Design review of a minibinder against UPF0235 protein DVU_1374

The site on UPF0235 protein DVU_1374, from Desulfovibrionaceae, poses a problem of mixed chemistry. Acidic side chains, which are costly to strip of water, lie among aromatic and aliphatic ones along a helix and its flanking loops, and a binder has to accommodate both kinds. All structures and binding outcomes described here are computed, and none is measured.

Target sequence: MADRPAYVEAMGDGRWALLVWVQPGAKKDGLAGVADGRLRVRLSAPAVDNKANRGLERYMASLLGVRPARVSVASGQTSRRKRVVIESDAEPDWASLYETMQERNL

Starting design, an 87-residue minibinder: SLRAAKELFELMKEGKVSKKDIREIFKKARKLRRAQRQGKSDEEILKAAKEFIDYLRKNGLSFLLYMVAANVPDSDLKEKVLELIKQ

Computed backbone of the complex, before any changes:
Amino acid sequence: MADRPAYVEAMGDGRWALLVWVQPGAKKDGLAGVADGRLRVRLSAPAVDNKANRGLERYMASLLGVRPARVSVASGQTSRRKRVVIESDAEPDWASLYETMQERNL
Amino acid sequence: SLRAAKELFELMKEGKVSKKDIREIFKKARKLRRAQRQGKSDEEILKAAKEFIDYLRKNGLSFLLYMVAANVPDSDLKEKVLELIKQ
Repeated sequence: MADRPAYVEAMGDGRWALLVWVQPGAKKDGLAGVADGRLRVRLSAPAVDNKANRGLERYMASLLGVRPARVSVASGQTSRRKRVVIESDAEPDWASLYETMQERNL
Repeated sequence: SLRAAKELFELMKEGKVSKKDIREIFKKARKLRRAQRQGKSDEEILKAAKEFIDYLRKNGLSFLLYMVAANVPDSDLKEKVLELIKQ
């Protein structure tokens, strides 16, 4: 059985959905835990127009080791609750997200 | 692996693993997993595995060597990692 977080859904055909809750206007990008089935993400970008969405895409790409072009905000563009889709032939490294969250608490 | 990360925090609470060790274990594990996902050669993947093994041995964490193999899902590469652990 895959070690897949509750905030991740396999969509098939090399696509993976992340359910996130975004806190904009932070000093630094970071992961702030999991609540209500969503990964809580702090972003330095403001929550207006596409700046937060592009920031989220880049940050998630860096954490998962995939190219930014493979990560897109698929829904919730104007909402703090967003659905992020990752295109990857191999299942993304979800463990890195958990490890990032845990390192913050050290 | 999520289960392994939770175990490390329990070991830290018991004083068996330091905060520095947890950070290094996560760093080594990510490097090993990413080499595999990026399609690096077996030689490069085994080098990352050896770095992880060496860290654990050097720091008195040999009881955690199973974590190296747990980060290698491919059965052929896992067998090679297990051989490195036995050395």

The binder meets the target with its first two helices. Helix 1 lies against target Tyr98, Gln102 and Leu106, while helix 2 runs from Leu106 past Glu103 and Glu99 to Asp93. Every mutation is in the binder, and each variant is built on the running best, initially the starting design.

The first variant is Ala5Pro + Phe9Tyr + Arg33Glu. In helix 1, Ala5 rests on target Tyr98 and Phe9 on Gln102 and Leu106, while Arg33 in helix 2 forms salt bridges with target Asp93 and Glu99. Together the mutations make the design bind far worse in the prediction, and no reliable placement on the target emerges. Glutamate probably repels the target's acids, and proline may disturb the helix, but their effects cannot be separated.

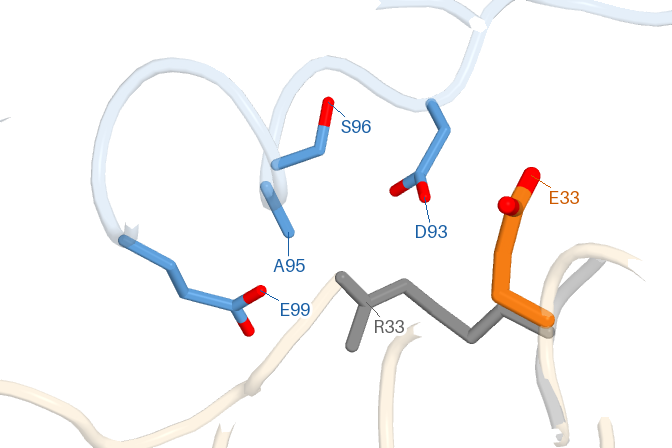
Arg33Glu laid onto the earlier design's pose near target Asp93 and Glu99, with the old side chain gray, the new one orange and target residues blue. Dashes in these pictures mark polar contacts in a single prediction; a bond that most other predictions lack is treated as absent in the text.

Phe9Ile + Lys19Leu changes residues that reach target Leu106 from helices 1 and 2 respectively, with Phe9 also touching Gln102. Versus the running best, it is predicted to bind far worse, and its position on the target is uncertain. Both replacements are hydrophobic, which suggests that nonpolar character alone is not enough around Leu106.

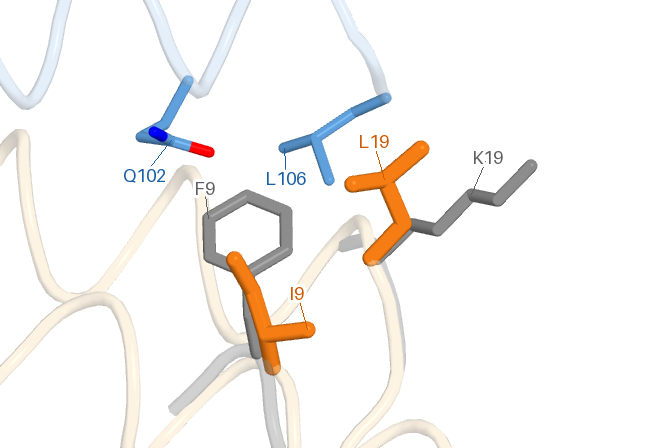
Phe9Ile + Lys19Leu overlaid on the earlier pose, beside target Gln102 and Leu106.

In Ser1Tyr + Arg33Asn + Arg37His, the original serine only grazes target Ala95. Both arginines pair with target Asp93, Arg33 also pairs with Glu99, and Arg37 hydrogen-bonds to the Glu91 backbone. As modelled, this mutant looks like a large step backward, with no well-defined complex. The shorter, largely neutral replacements in helix 2 probably lack the reach and charge for this acidic patch.

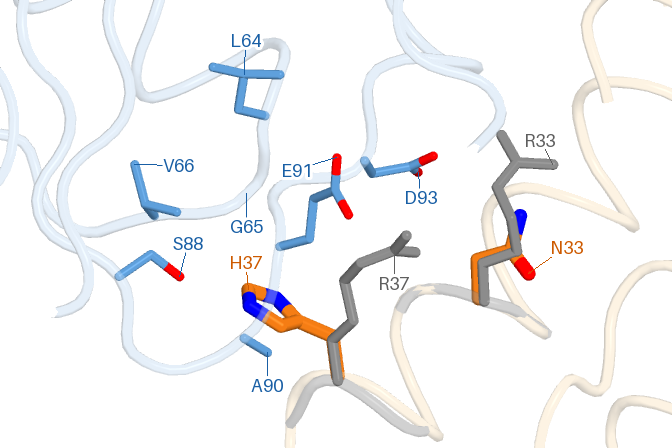
Arg33Asn and Arg37His on the earlier pose, with target residues including Glu91 and Asp93.

Glu14Gln removes a charge from a helix 1 position that has no lasting contact with the target. The variant is predicted to bind less tightly than the running best, and it cannot be placed with confidence. The contacts do not explain the loss.

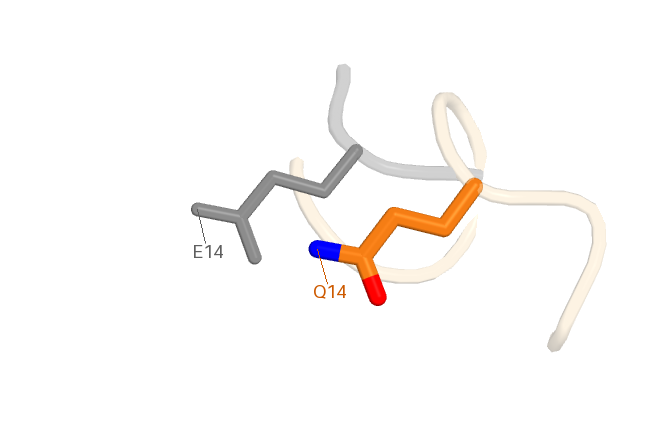
Glu14Gln, with no target residue close enough to be drawn.

Ser1His + Arg23Ile alters the terminal serine near target Ala95 and a helix 2 arginine that lies against target Leu106. The pair is expected to weaken binding greatly, and the binding geometry is unresolved. Arginine may offer a long nonpolar stem and a charged tip that isoleucine cannot match, although the serine mutation could also contribute.

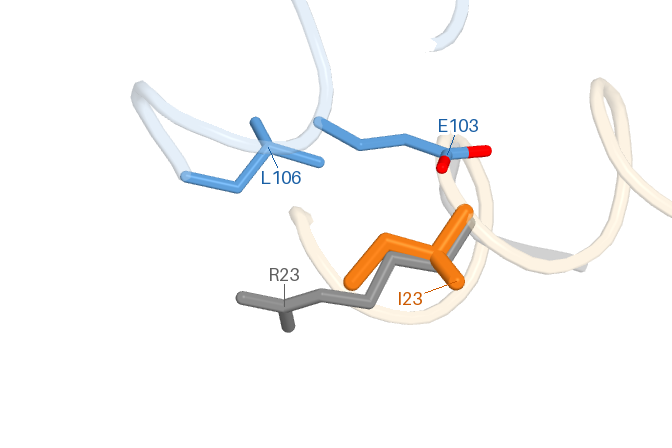
Arg23Ile superimposed on the earlier pose, near target Glu103 and Leu106.

Lys19Ile alone replaces the helix 2 lysine that leans on target Leu106. The model says it severely weakens the interface, leaving no dependable pose. Since the variant carrying leucine here also fares poorly, lysine's flexible reach or its positive charge probably matters against this acidic target.

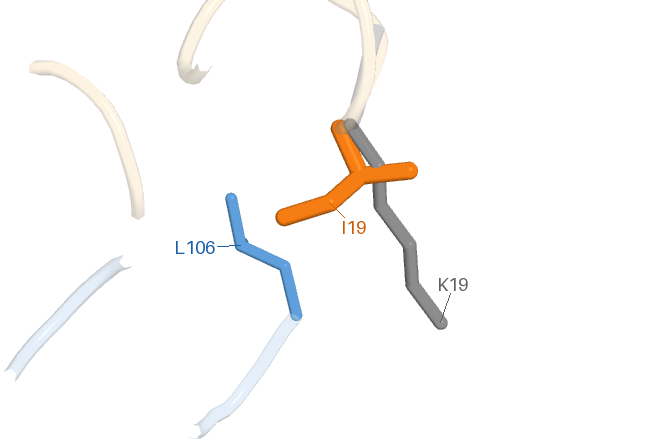
Lys19Ile laid onto the earlier pose beside target Leu106.

Ala29Glu + Arg30Leu + Arg37Gln falls entirely in helix 2. Ala29 brushes target Glu99, Arg30 touches Ser96 and forms salt bridges with Glu99 and Glu103, and Arg37 engages Glu91 and Asp93. The mutations make the design bind far worse by prediction, with no clear docking arrangement. Removing two positive charges and adding a negative one opposite the target's acids is the likely cause.

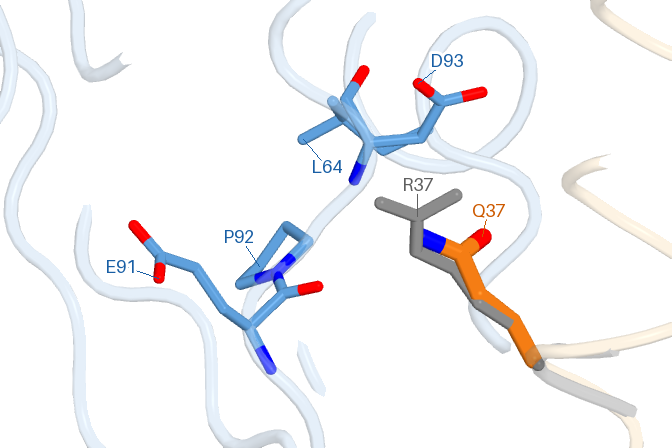
Arg37Gln on the earlier pose, near target Glu91, Pro92 and Asp93.

Arg33Gln changes only the arginine that bridges target Asp93 and Glu99. Versus the running best, its computed binding is far worse, and no trustworthy complex results. Glutamine can still donate hydrogen bonds but is shorter and uncharged, so this isolated mutation points to the salt bridges as an important anchor.

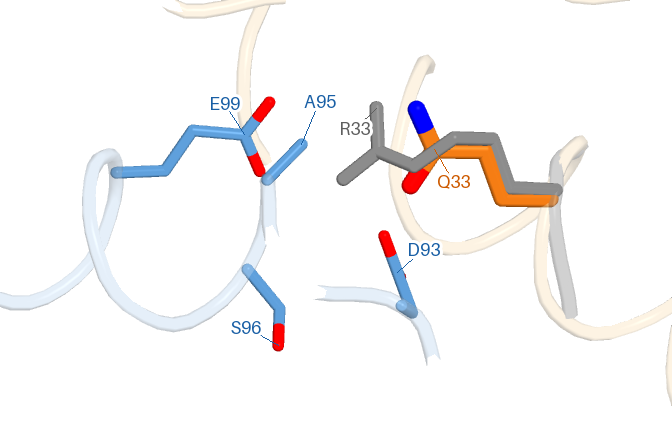
Arg33Gln overlaid on the earlier pose among target Asp93, Ala95, Ser96 and Glu99.

Asp42Glu lengthens an acidic side chain in helix 3 that makes no regular contact with the target. In the prediction, this mutant looks like an improvement, and it becomes the running best. Glu42 also stays off the target, while binder Phe9 gains a contact with target Asn105. Any effect is presumably indirect, as nothing at position 42 accounts for it.

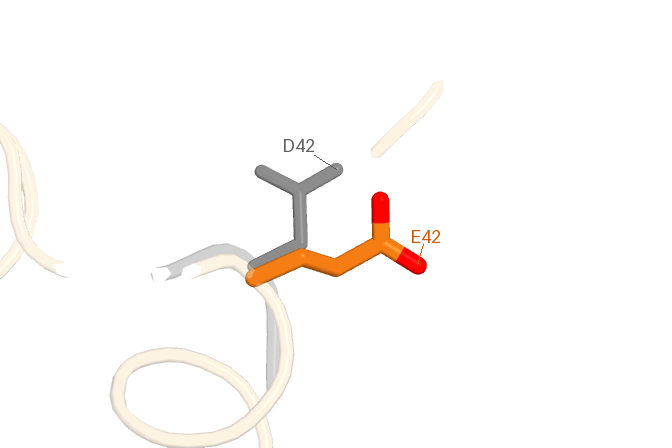
Asp42Glu, with no target residue within drawing range.

Lys19Ile + Arg34His + Arg37Glu touches both ends of helix 2. Lys19 meets target Leu106, Arg34 hydrogen-bonds to the target backbone beside Gly65, and Arg37 bonds to the Glu91 backbone while resting on Asp93. This variant is predicted to bind far less tightly than the running best, and its placement is unreliable. Lys19Ile is already unfavorable alone, and a glutamate facing Asp93 plausibly adds repulsion.

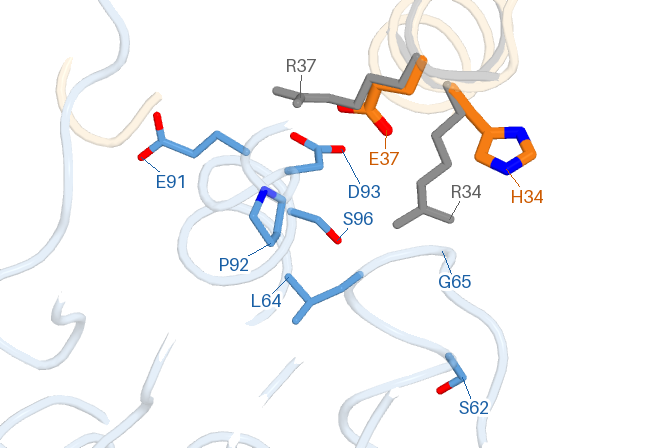
Arg34His and Arg37Glu on the earlier pose, with target residues including Ser62, Gly65, Glu91 and Asp93.

Met12His + Lys31Glu replaces a helix 1 methionine that touches target Leu106 and a helix 2 lysine with no stable target partner. It is expected to improve binding greatly, and both mutations are carried forward. His12 keeps the Leu106 contact, and Glu31 remains outside the interface. Binder Leu2 now reaches target Asp3 and Pro5, and Ala5 reaches Glu99, while Phe9 loses Asn105 and Leu106. Helix 1 may be seating better at its beginning, but neither mutation can be credited alone.

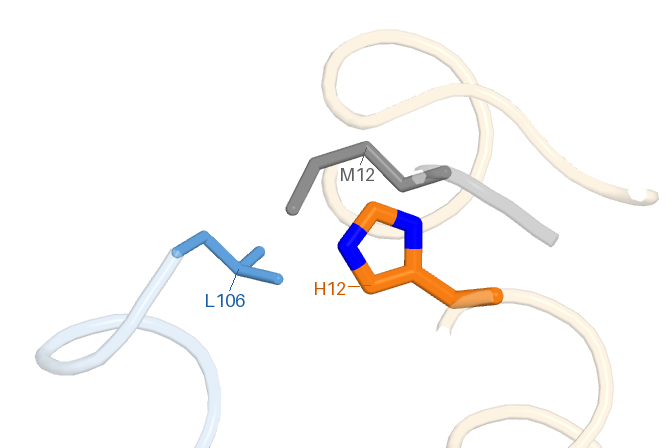
Met12His beside target Leu106.

Leu2Tyr + Phe26Met + Arg33Lys involves both contact helices. Leu2 sits against target Asp3, Pro5 and Tyr98, Phe26 covers Glu99 and Glu103, and Arg33 bridges Asp93 and Glu99. The model says the combination greatly weakens the interface. The binder shifts: Tyr2 adds target Arg4, Met26 keeps only Glu99, and Lys33 has no persistent contact. Binder Arg30 picks up Asp93 and Phe9 picks up Glu99, but Ala5 and His12 lose their packing. Charge alone may be insufficient at position 33, where arginine's broad tip can span neighboring acids, though the other mutations could also drive the shift.

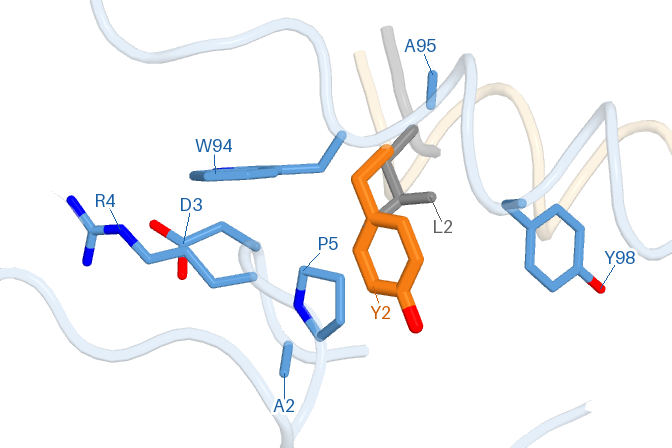
Leu2Tyr among target residues including Asp3, Arg4, Pro5 and Tyr98.

In Glu14Gln + Ile22Val + Ser62Asp, only Ile22 of helix 2 has a steady target partner, Leu106. Binder Glu14 in helix 1 and Ser62 in helix 4 have none. The mutations make the design bind better in the prediction, and all three join the running best. Val22 retains the Leu106 contact and the other two stay clear of the target, so the contacts leave the gain unexplained. Glu14Gln, unfavorable alone in the starting design, is either outweighed or behaves differently here.

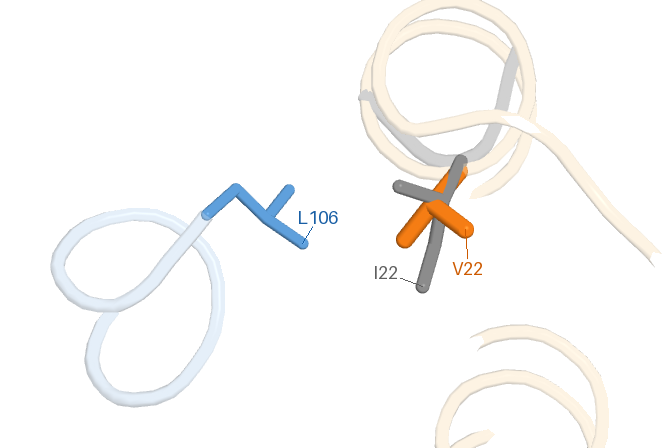
Ile22Val next to target Leu106.

Phe9Ala + Lys27Arg removes a ring that now touches target Tyr98, Gln102 and Leu106, and exchanges a helix 2 lysine that skims Glu103. Versus the running best, it is predicted to bind about equally well, and it is not kept. Ala9 still meets Tyr98 and Gln102, Arg27 remains marginal, and binder Phe26 gains target Gln102. The ring seems dispensable in this setting, perhaps because Phe26 compensates.

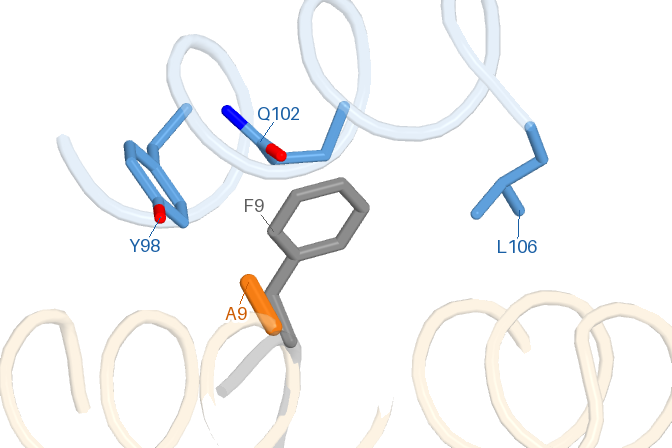
Phe9Ala with target Tyr98, Gln102 and Leu106.

Arg3Ile + Ala5Pro + Ala29Arg changes an arginine with a backbone hydrogen bond to target Asp3, an alanine against Tyr98 and Glu99, and an alanine just within reach of Glu99. As modelled, the mutant looks like a large step backward. Ile3 loses its contact, while Pro5 keeps its partners. Arg29 forms salt bridges with target Asp93 and Glu99, and binder Lys19 and Arg23 gain hydrogen bonds to the target backbone. However, Arg33 loses its Asp93 salt bridge, Leu2 leaves target Pro5, and Phe9 leaves Tyr98. Proline may distort helix 1, and the added arginine may merely compete with Arg33.

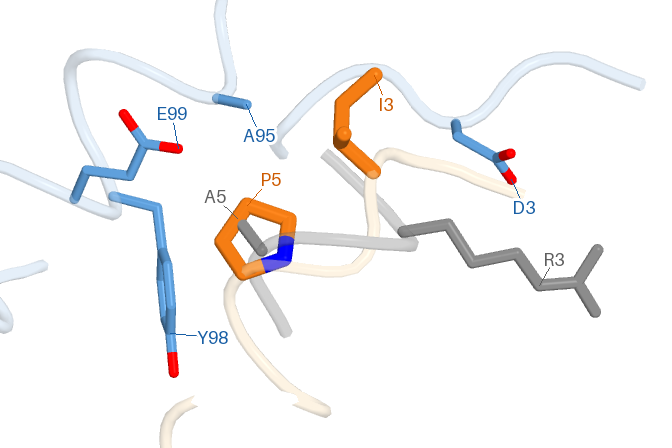
Arg3Ile and Ala5Pro near target Asp3, Ala95, Tyr98 and Glu99.

In Phe9Ala + Lys20Glu + Arg23Ile, the original Phe9 contacts target Tyr98, Gln102 and Leu106, Arg23 also contacts Leu106, and Lys20 has no consistent partner. The variant is predicted to bind far less tightly than the running best, with no convincing pose. Because Phe9Ala is tolerated alongside Lys27Arg, suspicion falls on the helix 2 mutations, which both reduce positive charge. Arg23Ile appears in two poor variants but is never isolated.

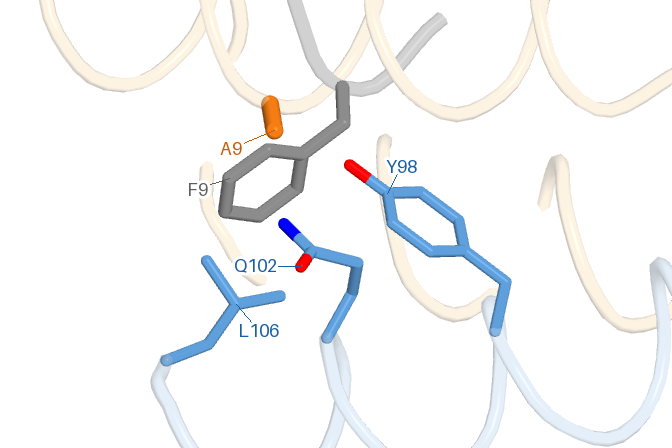
Phe9Ala shown against target Tyr98, Gln102 and Leu106.

The best design overall carries Met12His + Glu14Gln + Ile22Val + Lys31Glu + Asp42Glu + Ser62Asp. It is predicted to bind far better than the starting design, and its interface is modelled with confidence.

Final sequence: SLRAAKELFELHKQGKVSKKDVREIFKKARELRRAQRQGKSEEEILKAAKEFIDYLRKNGLDFLLYMVAANVPDSDLKEKVLELIKQ

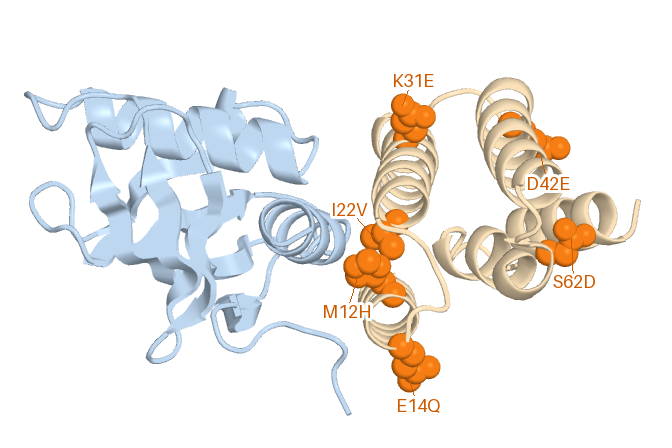
The whole final complex, with the target pale blue, the binder pale orange and side chains that differ from the start as orange spheres.

The predictions favor a row of arginines on binder helix 2 facing the target's acids and exposed backbone. Arg30 pairs with target Glu99 and Glu103, and Arg33 with Asp93 and Glu99, while Arg34 and Arg37 hydrogen-bond to the backbone of target Ser62 and Glu91 respectively. Arg33 has the most direct support, since the others change only in combinations. Beside this row, binder Phe26 lays its ring over Glu99 and Glu103.

Around target Leu106, the predictions favor long, positive side chains at binder positions 19 and 23, with histidine at 12 and valine at 22 accommodated. Position 9 can hold phenylalanine or, in at least one setting, alanine. At the other end, binder Leu2 and a small Ala5 fit against target Tyr98, with the leucine also reaching the target's N-terminal loop. The modelled results argue against neutral or acidic replacements in the arginine row, branched hydrophobic residues at 19 and probably 23, and, less certainly, proline in helix 1 or an extra arginine crowding Arg33. Positions outside the interface also deserve attention, as every predicted gain includes a mutation at one.